# Designing a minibinder against a YbaB/EbfC family protein

The target is a YbaB/EbfC family nucleoid-associated protein from a Saprospiraceae bacterium: MIDQLFGNLEEQQKQMKENLRKIPVTVQSADGAISIEMNAAREIRNVSISESALEENGVEYVEDILVTLLNEAMDKVQIEESNAMQTQMQQLLPGGLGGLSSLFK

The starting design is an 89-residue minibinder: SPLSKEEIKEIIAIIFELMQELYFEIQRLKREARRKDKKERKEIKKEIEEKKKILKIAARIFAKYTKKVDPKLVETLIIFAFLFMKNIN

A model of the two together, with the target as the first chain:
């Protein structure tokens, strides 16, 4: 019983992580010169900084933009994590919380 | 304890609803804190920590009452209670 419960928990965590991996999270500066590509499972795929962004503005500017973009990406990831939890609950708890009485019988 | 099995199931459902509400509110507050200045962020983080404490207490009460019923009847709720606690940090 307890071993089967932990196995089901591990499977649900794997399933949610795989669903999050399919959701792209891309953030970029207004001109597109600096971008971060990742997924909602928090796996960063690419960071792109144009040569002109460094040459025209310098390192401090690029660093400030990266901080902004990382925070925006994390905001989007947190939204997707919340949505994934809600979706998985709706799939496994039919009728949401209103269906709890039918589960107990 | 004079509680009926039906009363125990109702308590389990109420506690789970509280845990769910706290979990999603904590996640919303984390996003809000990221958008605020230093002073406001500190206040929101205090609220988050207070709600985490309540969630942990609710989780202990939930575990206590789910032990009083057949685990198969509440297995899905137990799974999500664990998922809430694992993903709250």
């Amino acid at each position: 019983m307890i071993d089967q419960l932990f196995g089901n928990l591990e499977e649900q965590q794997k399933q949610m992580k795989e669903n999050l991996r399919k959701i792209p999270v891309t953030v970029q500066s207004a001109d597109g010169a600096i971008s971060i590509e990742m997924n909602a499972a928090r796996e960063i795929r690419n960071v792109s900084i144009s040569e002109s962004a460094l040459e025209e503005n310098g390192v401090e500017y690029v660093e400030d933009i990266l901080v902004t973009l990382l925070n925006e990406a994390m905001d989007k990831v947190q939204i997707e994590e919340s949505n994934a939890m809600q979706t998985q609950m709706q799939q496994l708890l039919p009728g949401g919380l209103g269906g709890l009485s039918s589960l107990f019988k | 304890s004079p509680l009926s099995k039906e009363e125990i199931k109702e308590i389990i459902a109420i506690i789970f609803e509280l845990m769910q509400e706290l979990y999603f509110e904590i996640q919303r507050l984390k996003r809000e804190a990221r958008r605020k200045d230093k002073k406001e962020r500190k206040e929101i983080k205090k609220e988050i920590e207070e709600k985490k404490k309540i969630l942990k207490i609710a989780a202990r009460i939930f575990a206590k009452y789910t032990k009083k019923v057949d685990p198969k009847l509440v297995e899905t709720l137990i799974i999500f209670a664990f998922l809430f606690m694992k993903n709250i940090n």

The binder meets the target through helices 1 and 3. Helix 1 runs from target Asp75, past Met85 and Met89, to Leu97 and Phe104. Helix 3 shares much of that greasy surface and also touches the target's N-terminal helix, around Leu5, Leu9 and Gln13.

All structures and binding outcomes here come from computation, and none from experiment. Each candidate is built on the best design so far, called the reference, and compared with it. Mutated residues belong to the binder, and the residues they touch belong to the target.

## Helix 3 and its neighbours on helix 1

Candidate 1 changes Arg34 to Met and Leu77 to Pro. Arg34 forms a salt bridge with Asp75 and a hydrogen bond with Gln78, while Leu77 rests on Leu93, Leu100 and Phe104. Predicted affinity worsens. No reliable pose emerges, but Met cannot form the salt bridge and proline probably disrupts helix 3.

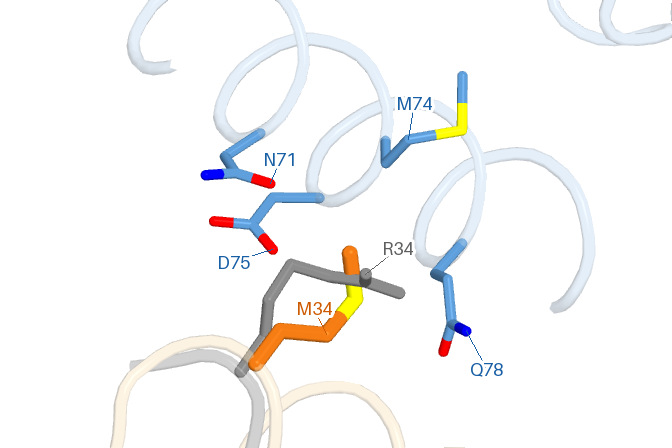
Arg34 to Met near target Asn71, Met74, Asp75 and Gln78, with the old side chain gray, the new one orange and target residues blue. In every panel, a dashed line is a polar contact in that particular model; the text follows the consensus of the predictions, so the two can differ.

Candidate 2 changes Thr76, which touches Leu92 and Leu93, to Asp, and Phe82, which touches Phe6 and Leu9, to Tyr. It is predicted to grip the target less firmly than the reference. Its placement is uncertain, though both mutations plausibly suffer from putting polar groups against hydrophobic surface.

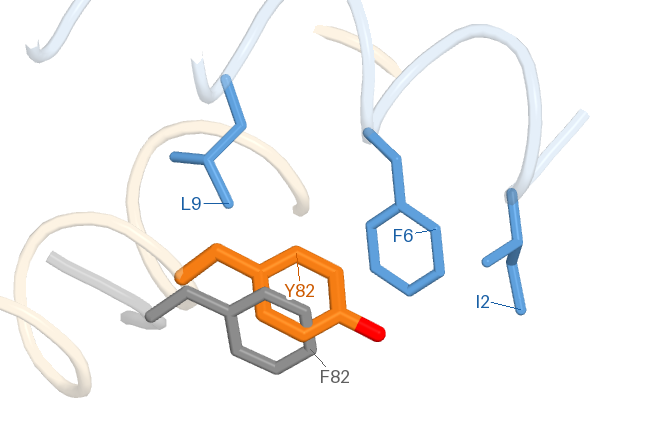
Phe82 to Tyr beside target Ile2, Phe6 and Leu9.

Candidate 3 changes Gln20 to Glu and Lys86 to Glu. Gln20 lies against Met89 and Leu97, and Lys86 hydrogen-bonds to Gln13. The modelled comparison with the reference is roughly a tie. Glu20 keeps only Met89 and Glu86 just grazes Gln13, suggesting that the lost contacts contribute little here.

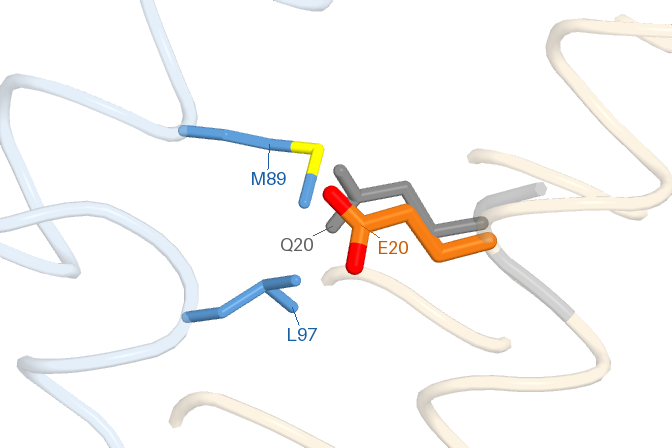
Gln20 to Glu beside target Met89 and Leu97.

Candidate 4 changes Gln20, on Met89 and Leu97, to Tyr, and Phe82, on Phe6 and Leu9, to Met. Binding rises in the model, and this becomes the reference. Tyr20 keeps both partners, Met82 retains Leu9, and binder Ile12 and Phe16 gain target Phe104 and Leu100, respectively. A ring may cover the greasy patch better than an amide, although either mutation could be responsible.

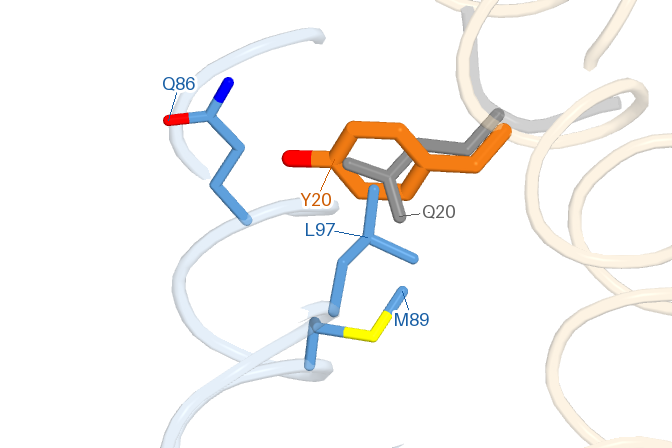
Gln20 to Tyr with target Gln86, Met89 and Leu97.

Candidate 5 changes Leu77 to Val, Phe80 to Ala and Phe84 to Leu. Leu77 touches Leu100, Leu103 and Phe104; Phe80 touches Met85, Gln88, Met89 and Leu92; and Phe84 touches Met85 and Met89. Predicted binding improves greatly, and all three carry forward. Val77 only brushes Leu93 and Leu100, Ala80 keeps Met89, and Leu84 keeps both methionines. Elsewhere, binder Ala13, Phe16 and Leu83 gain target Phe104, Leu93 and Met16, respectively. Less bulk may let the helices settle more snugly against the target.

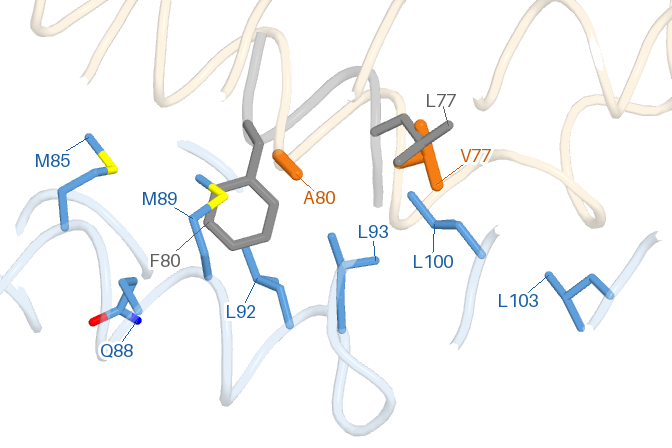
Phe80 to Ala and Leu77 to Val among target Met85, Gln88, Met89, Leu92, Leu93, Leu100 and Leu103.

## Along helix 1 and across to the target's N-terminal helix

Candidate 6 changes Glu6, which has no stable partner, to Leu, and Phe24, which sits on Met85 and Gln86, to Leu. Computed affinity worsens sharply. Neither leucine holds a lasting contact, so the likelier cause is that Leu24 cannot reach the surface the ring covers.

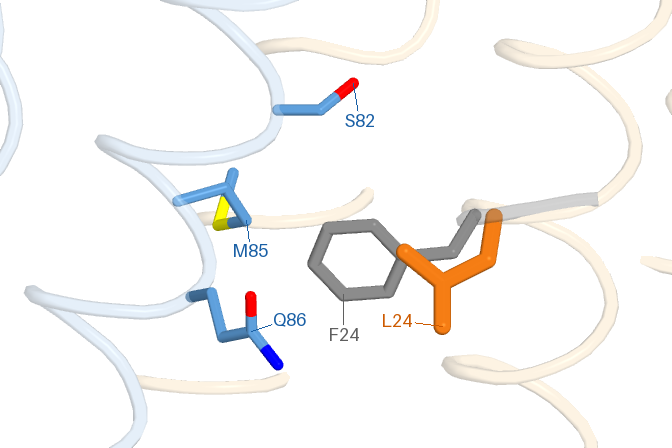
Phe24 to Leu facing target Ser82, Met85 and Gln86.

Candidate 7 changes the unengaged Glu6 to Lys, and Arg31, which leans on Ile79, to Ala. The resulting binder is expected to hold about as firmly as the reference. Lys6 reaches target Lys105, Ala31 scarcely meets Gln78, and binder Arg34 adds contacts with target Asn71 and Asp75. Either the long side chain at 31 is dispensable or these gains offset its loss.

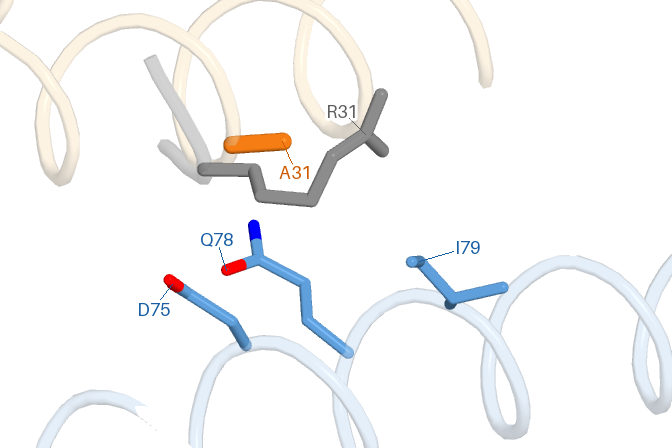
Arg31 to Ala near target Asp75, Gln78 and Ile79.

Candidate 8 changes Gln27 to Glu, Ile79 to Lys and Lys86 to Ala. Gln27 grazes Ser82, Ile79 contacts Leu5, Asn8 and Leu92, and Lys86 contacts Leu9 and Gln13. The predicted advantage goes to the reference. Glu27 sits close to the like-charged target Glu81, Lys79 keeps only a faint touch on Leu92, and Ala86 still meets Leu9 and Gln13. Charge repulsion and lost hydrophobic packing are both plausible causes.

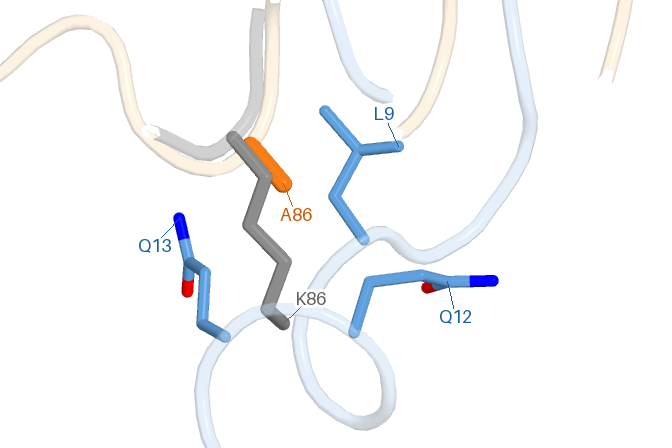
Lys86 to Ala near target Leu9, Gln12 and Gln13, with the old binder superimposed on the new pose.

Candidate 9 changes Glu17 to Leu, Arg34 to His and Ile79 to Tyr. Glu17 touches Leu97, Arg34 bonds with Asp75 and Gln78, and Ile79 touches Leu5, Asn8 and Leu92. Modelled binding drops steeply. Leu17 keeps Leu97, while His34 keeps Gln78 and meets Met74 but loses the salt bridge. Tyr79 adds Leu9, Gln12 and hydrogen bonds to the target backbone. Extra contacts thus guarantee nothing: the ring may displace its neighbours, or the lost charges may matter more.

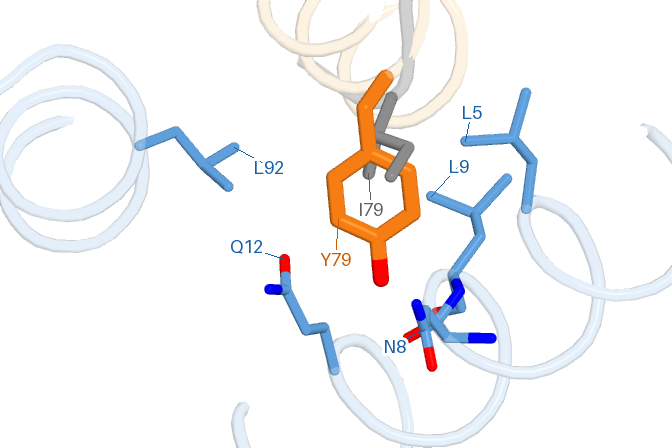
Ile79 to Tyr among target Leu5, Asn8, Leu9, Gln12 and Leu92.

## The methionine patch and its surroundings

Candidate 10 changes Lys9 to Thr, Ala13 to Trp and Ala80 to Trp. Lys9 touches Phe104, Ala13 touches Leu100 and Phe104, and Ala80 touches Met89. Predicted binding worsens greatly. The model finds no dependable pose, perhaps because two tryptophans cannot fit where alanines approach the target closely.

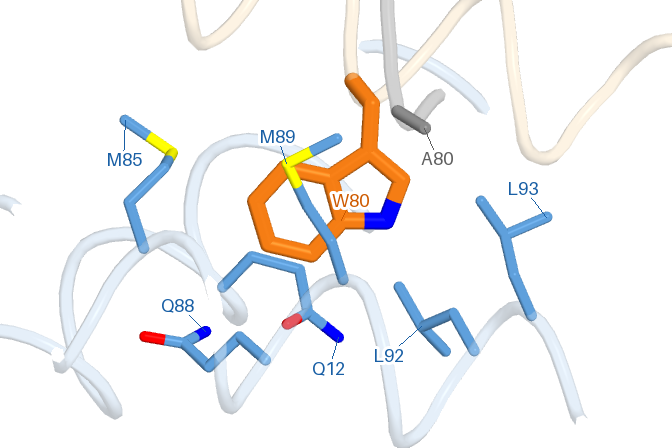
Ala80 to Trp with target Gln12, Met85, Gln88, Met89, Leu92 and Leu93.

Candidate 11 changes Phe16 to Tyr, Tyr20 to His and Leu83 to Met. Phe16 touches Leu93, Leu97 and Leu100, and Tyr20 touches Met89 and Leu97. Leu83 nestles among Leu9, Gln12, Met16, Met85, Gln88 and Met89. Predicted affinity worsens. Tyr16 keeps its partners, His20 loses Met89, and Met83 trades Gln88 for Gln13. With so much retained, the contacts explain little, though both new rings are more polar.

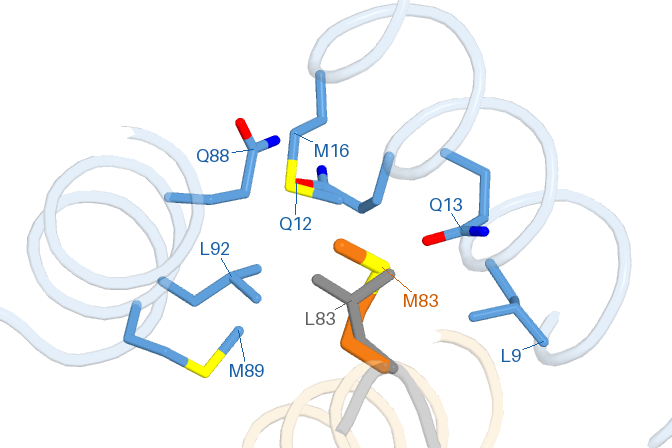
Leu83 to Met among target Leu9, Gln12, Gln13, Met16, Gln88, Met89 and Leu92.

Candidate 12 changes Arg31, on Ile79, to Gln, and Leu83, in the same pocket as before, to Thr. It is predicted to grip far less firmly than the reference. Gln31 keeps Ile79, but Thr83 retains only Met85 and Met89. Since position 31 tolerates alanine in candidate 7, the likely cause is that threonine no longer reaches the target's N-terminal helix.

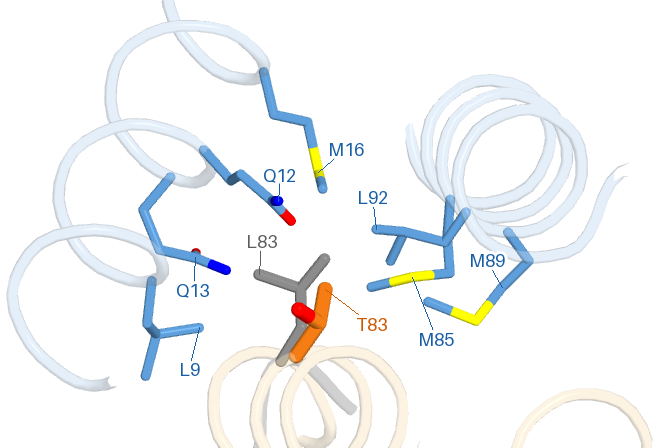
Leu83 to Thr with target Leu9, Gln12, Gln13, Met16, Met85, Met89 and Leu92.

## The edges of the site and the Leu97 patch

Candidate 13 changes Lys9, on Phe104, to Leu, and Arg35, now without a stable partner, to Phe. The predicted advantage goes to the candidate, which becomes the reference. Leu9 stays on Phe104, and Phe35 lies against Asn71 and Asp75. The salt bridge to target Asp75 passes from binder Arg34 to Arg31. Added nonpolar packing at either end of helix 1 may explain the gain.

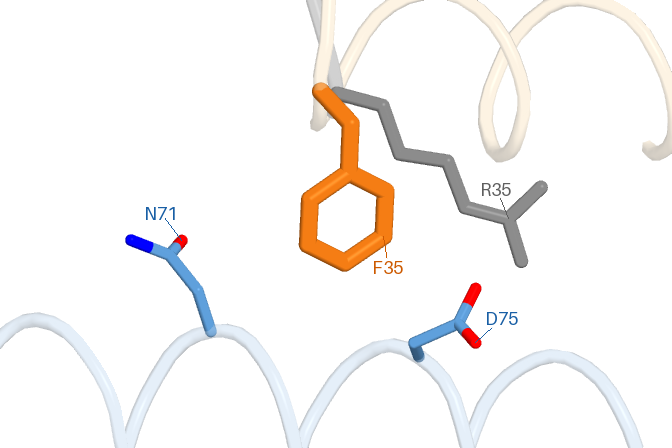
Arg35 to Phe beside target Asn71 and Asp75.

Candidate 14 changes Pro2, in a loop with no stable target contact, to Gly, and Thr76, on Leu92, to Ser. Binding holds about steady in the model. Gly2 remains unengaged and Ser76 skims Leu92 and Leu93, so threonine's methyl group seems to add little.

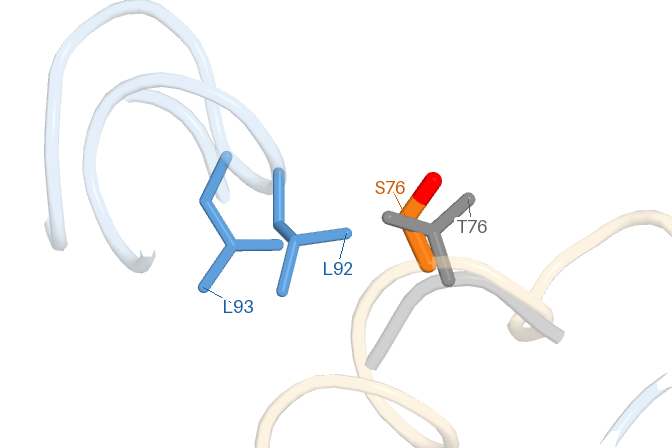
Thr76 to Ser beside target Leu92 and Leu93.

Candidate 15 changes Glu17 to Gln, Tyr20 to Ile and Glu75 to Asp. Glu17 touches Leu97 and Leu100, Tyr20 touches Met89 and Leu97, and Glu75 touches Leu5. Computed binding worsens markedly. Gln17 hardly reaches Leu97, Ile20 keeps only Met89, and Asp75 has no lasting partner. Several losses together probably loosen the interface.

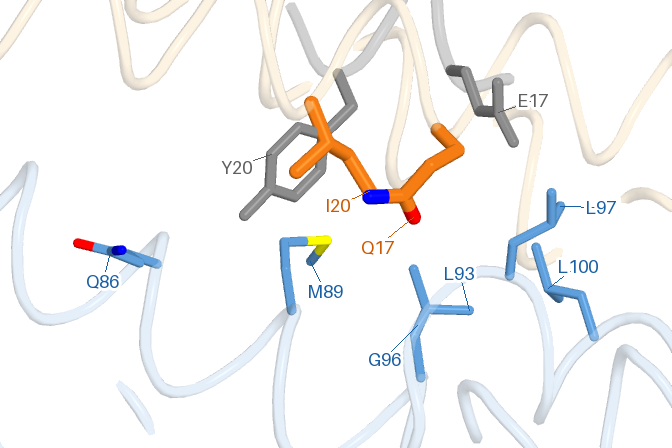
Tyr20 to Ile and Glu17 to Gln near target Gln86, Met89, Leu93, Gly96, Leu97 and Leu100.

Candidate 16 changes Glu17 to Leu, Tyr20 to Leu and Leu83 to Phe. The first two share Leu97, while Leu83 spans the pocket from Leu9 to Met89. Predicted affinity worsens severely. Without a trustworthy pose the cause is uncertain, but Phe83 may overfill the pocket and Leu20 may cover less than the ring.

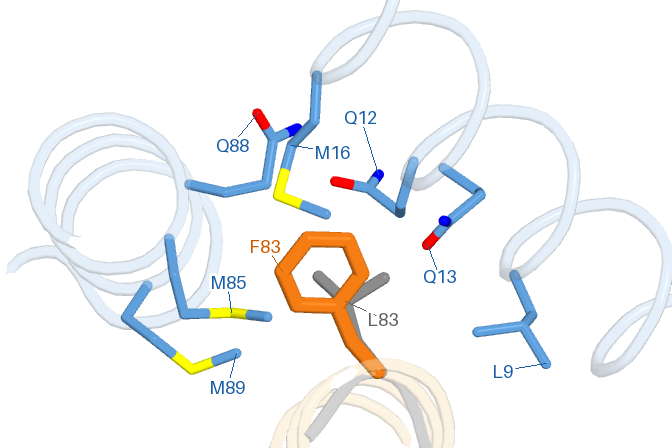
Leu83 to Phe among target Leu9, Gln12, Gln13, Met16, Met85, Gln88 and Met89, with the variant superimposed on the earlier design's pose.

## What the target wants

The best design is candidate 13, which also carries the mutations of candidates 4 and 5. It has a confidently modelled interface and is predicted to bind far better than the start: SPLSKEEILEIIAIIFELMYELYFEIQRLKREARFKDKKERKEIKKEIEEKKKILKIAARIFAKYTKKVDPKLVETVIIAAMLLMKNIN

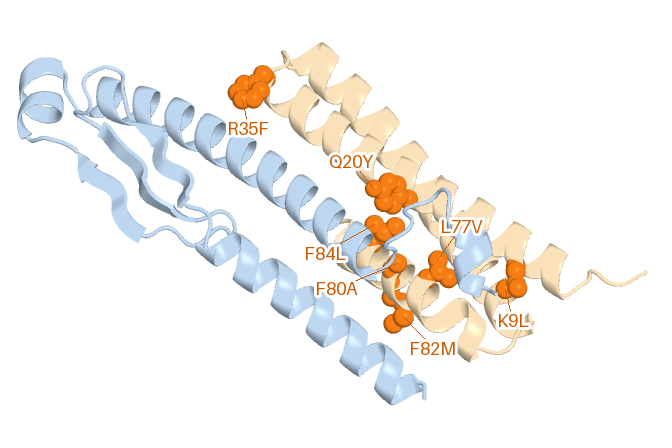
The final complex, with the target pale blue, the binder pale orange and side chains that differ from the start as orange spheres.

Mutations always come in groups here, so preferences at single positions are inferences. On helix 3, the predictions favor modest hydrophobic side chains: Val77, Ile79, Ala80, Met82 and Leu84, with Leu83 bridging target Leu9 and Met16 to Met85 and Met89. On helix 1, they favor aromatic Phe16, Tyr20 and Phe24 over the surface from target Met85 to Leu97. At its ends, they favor binder Leu9 on target Phe104, and binder Phe35 with an arginine near target Asp75. Binder Glu17 and Arg34 are worth keeping, since every candidate replacing either is predicted to bind less well.

The predictions argue against proline in helix 3, tryptophan at binder positions 13 and 80, new charges at 76 or 79, an acid facing target Glu81, and smaller, larger or more flexible substitutes for binder Leu83.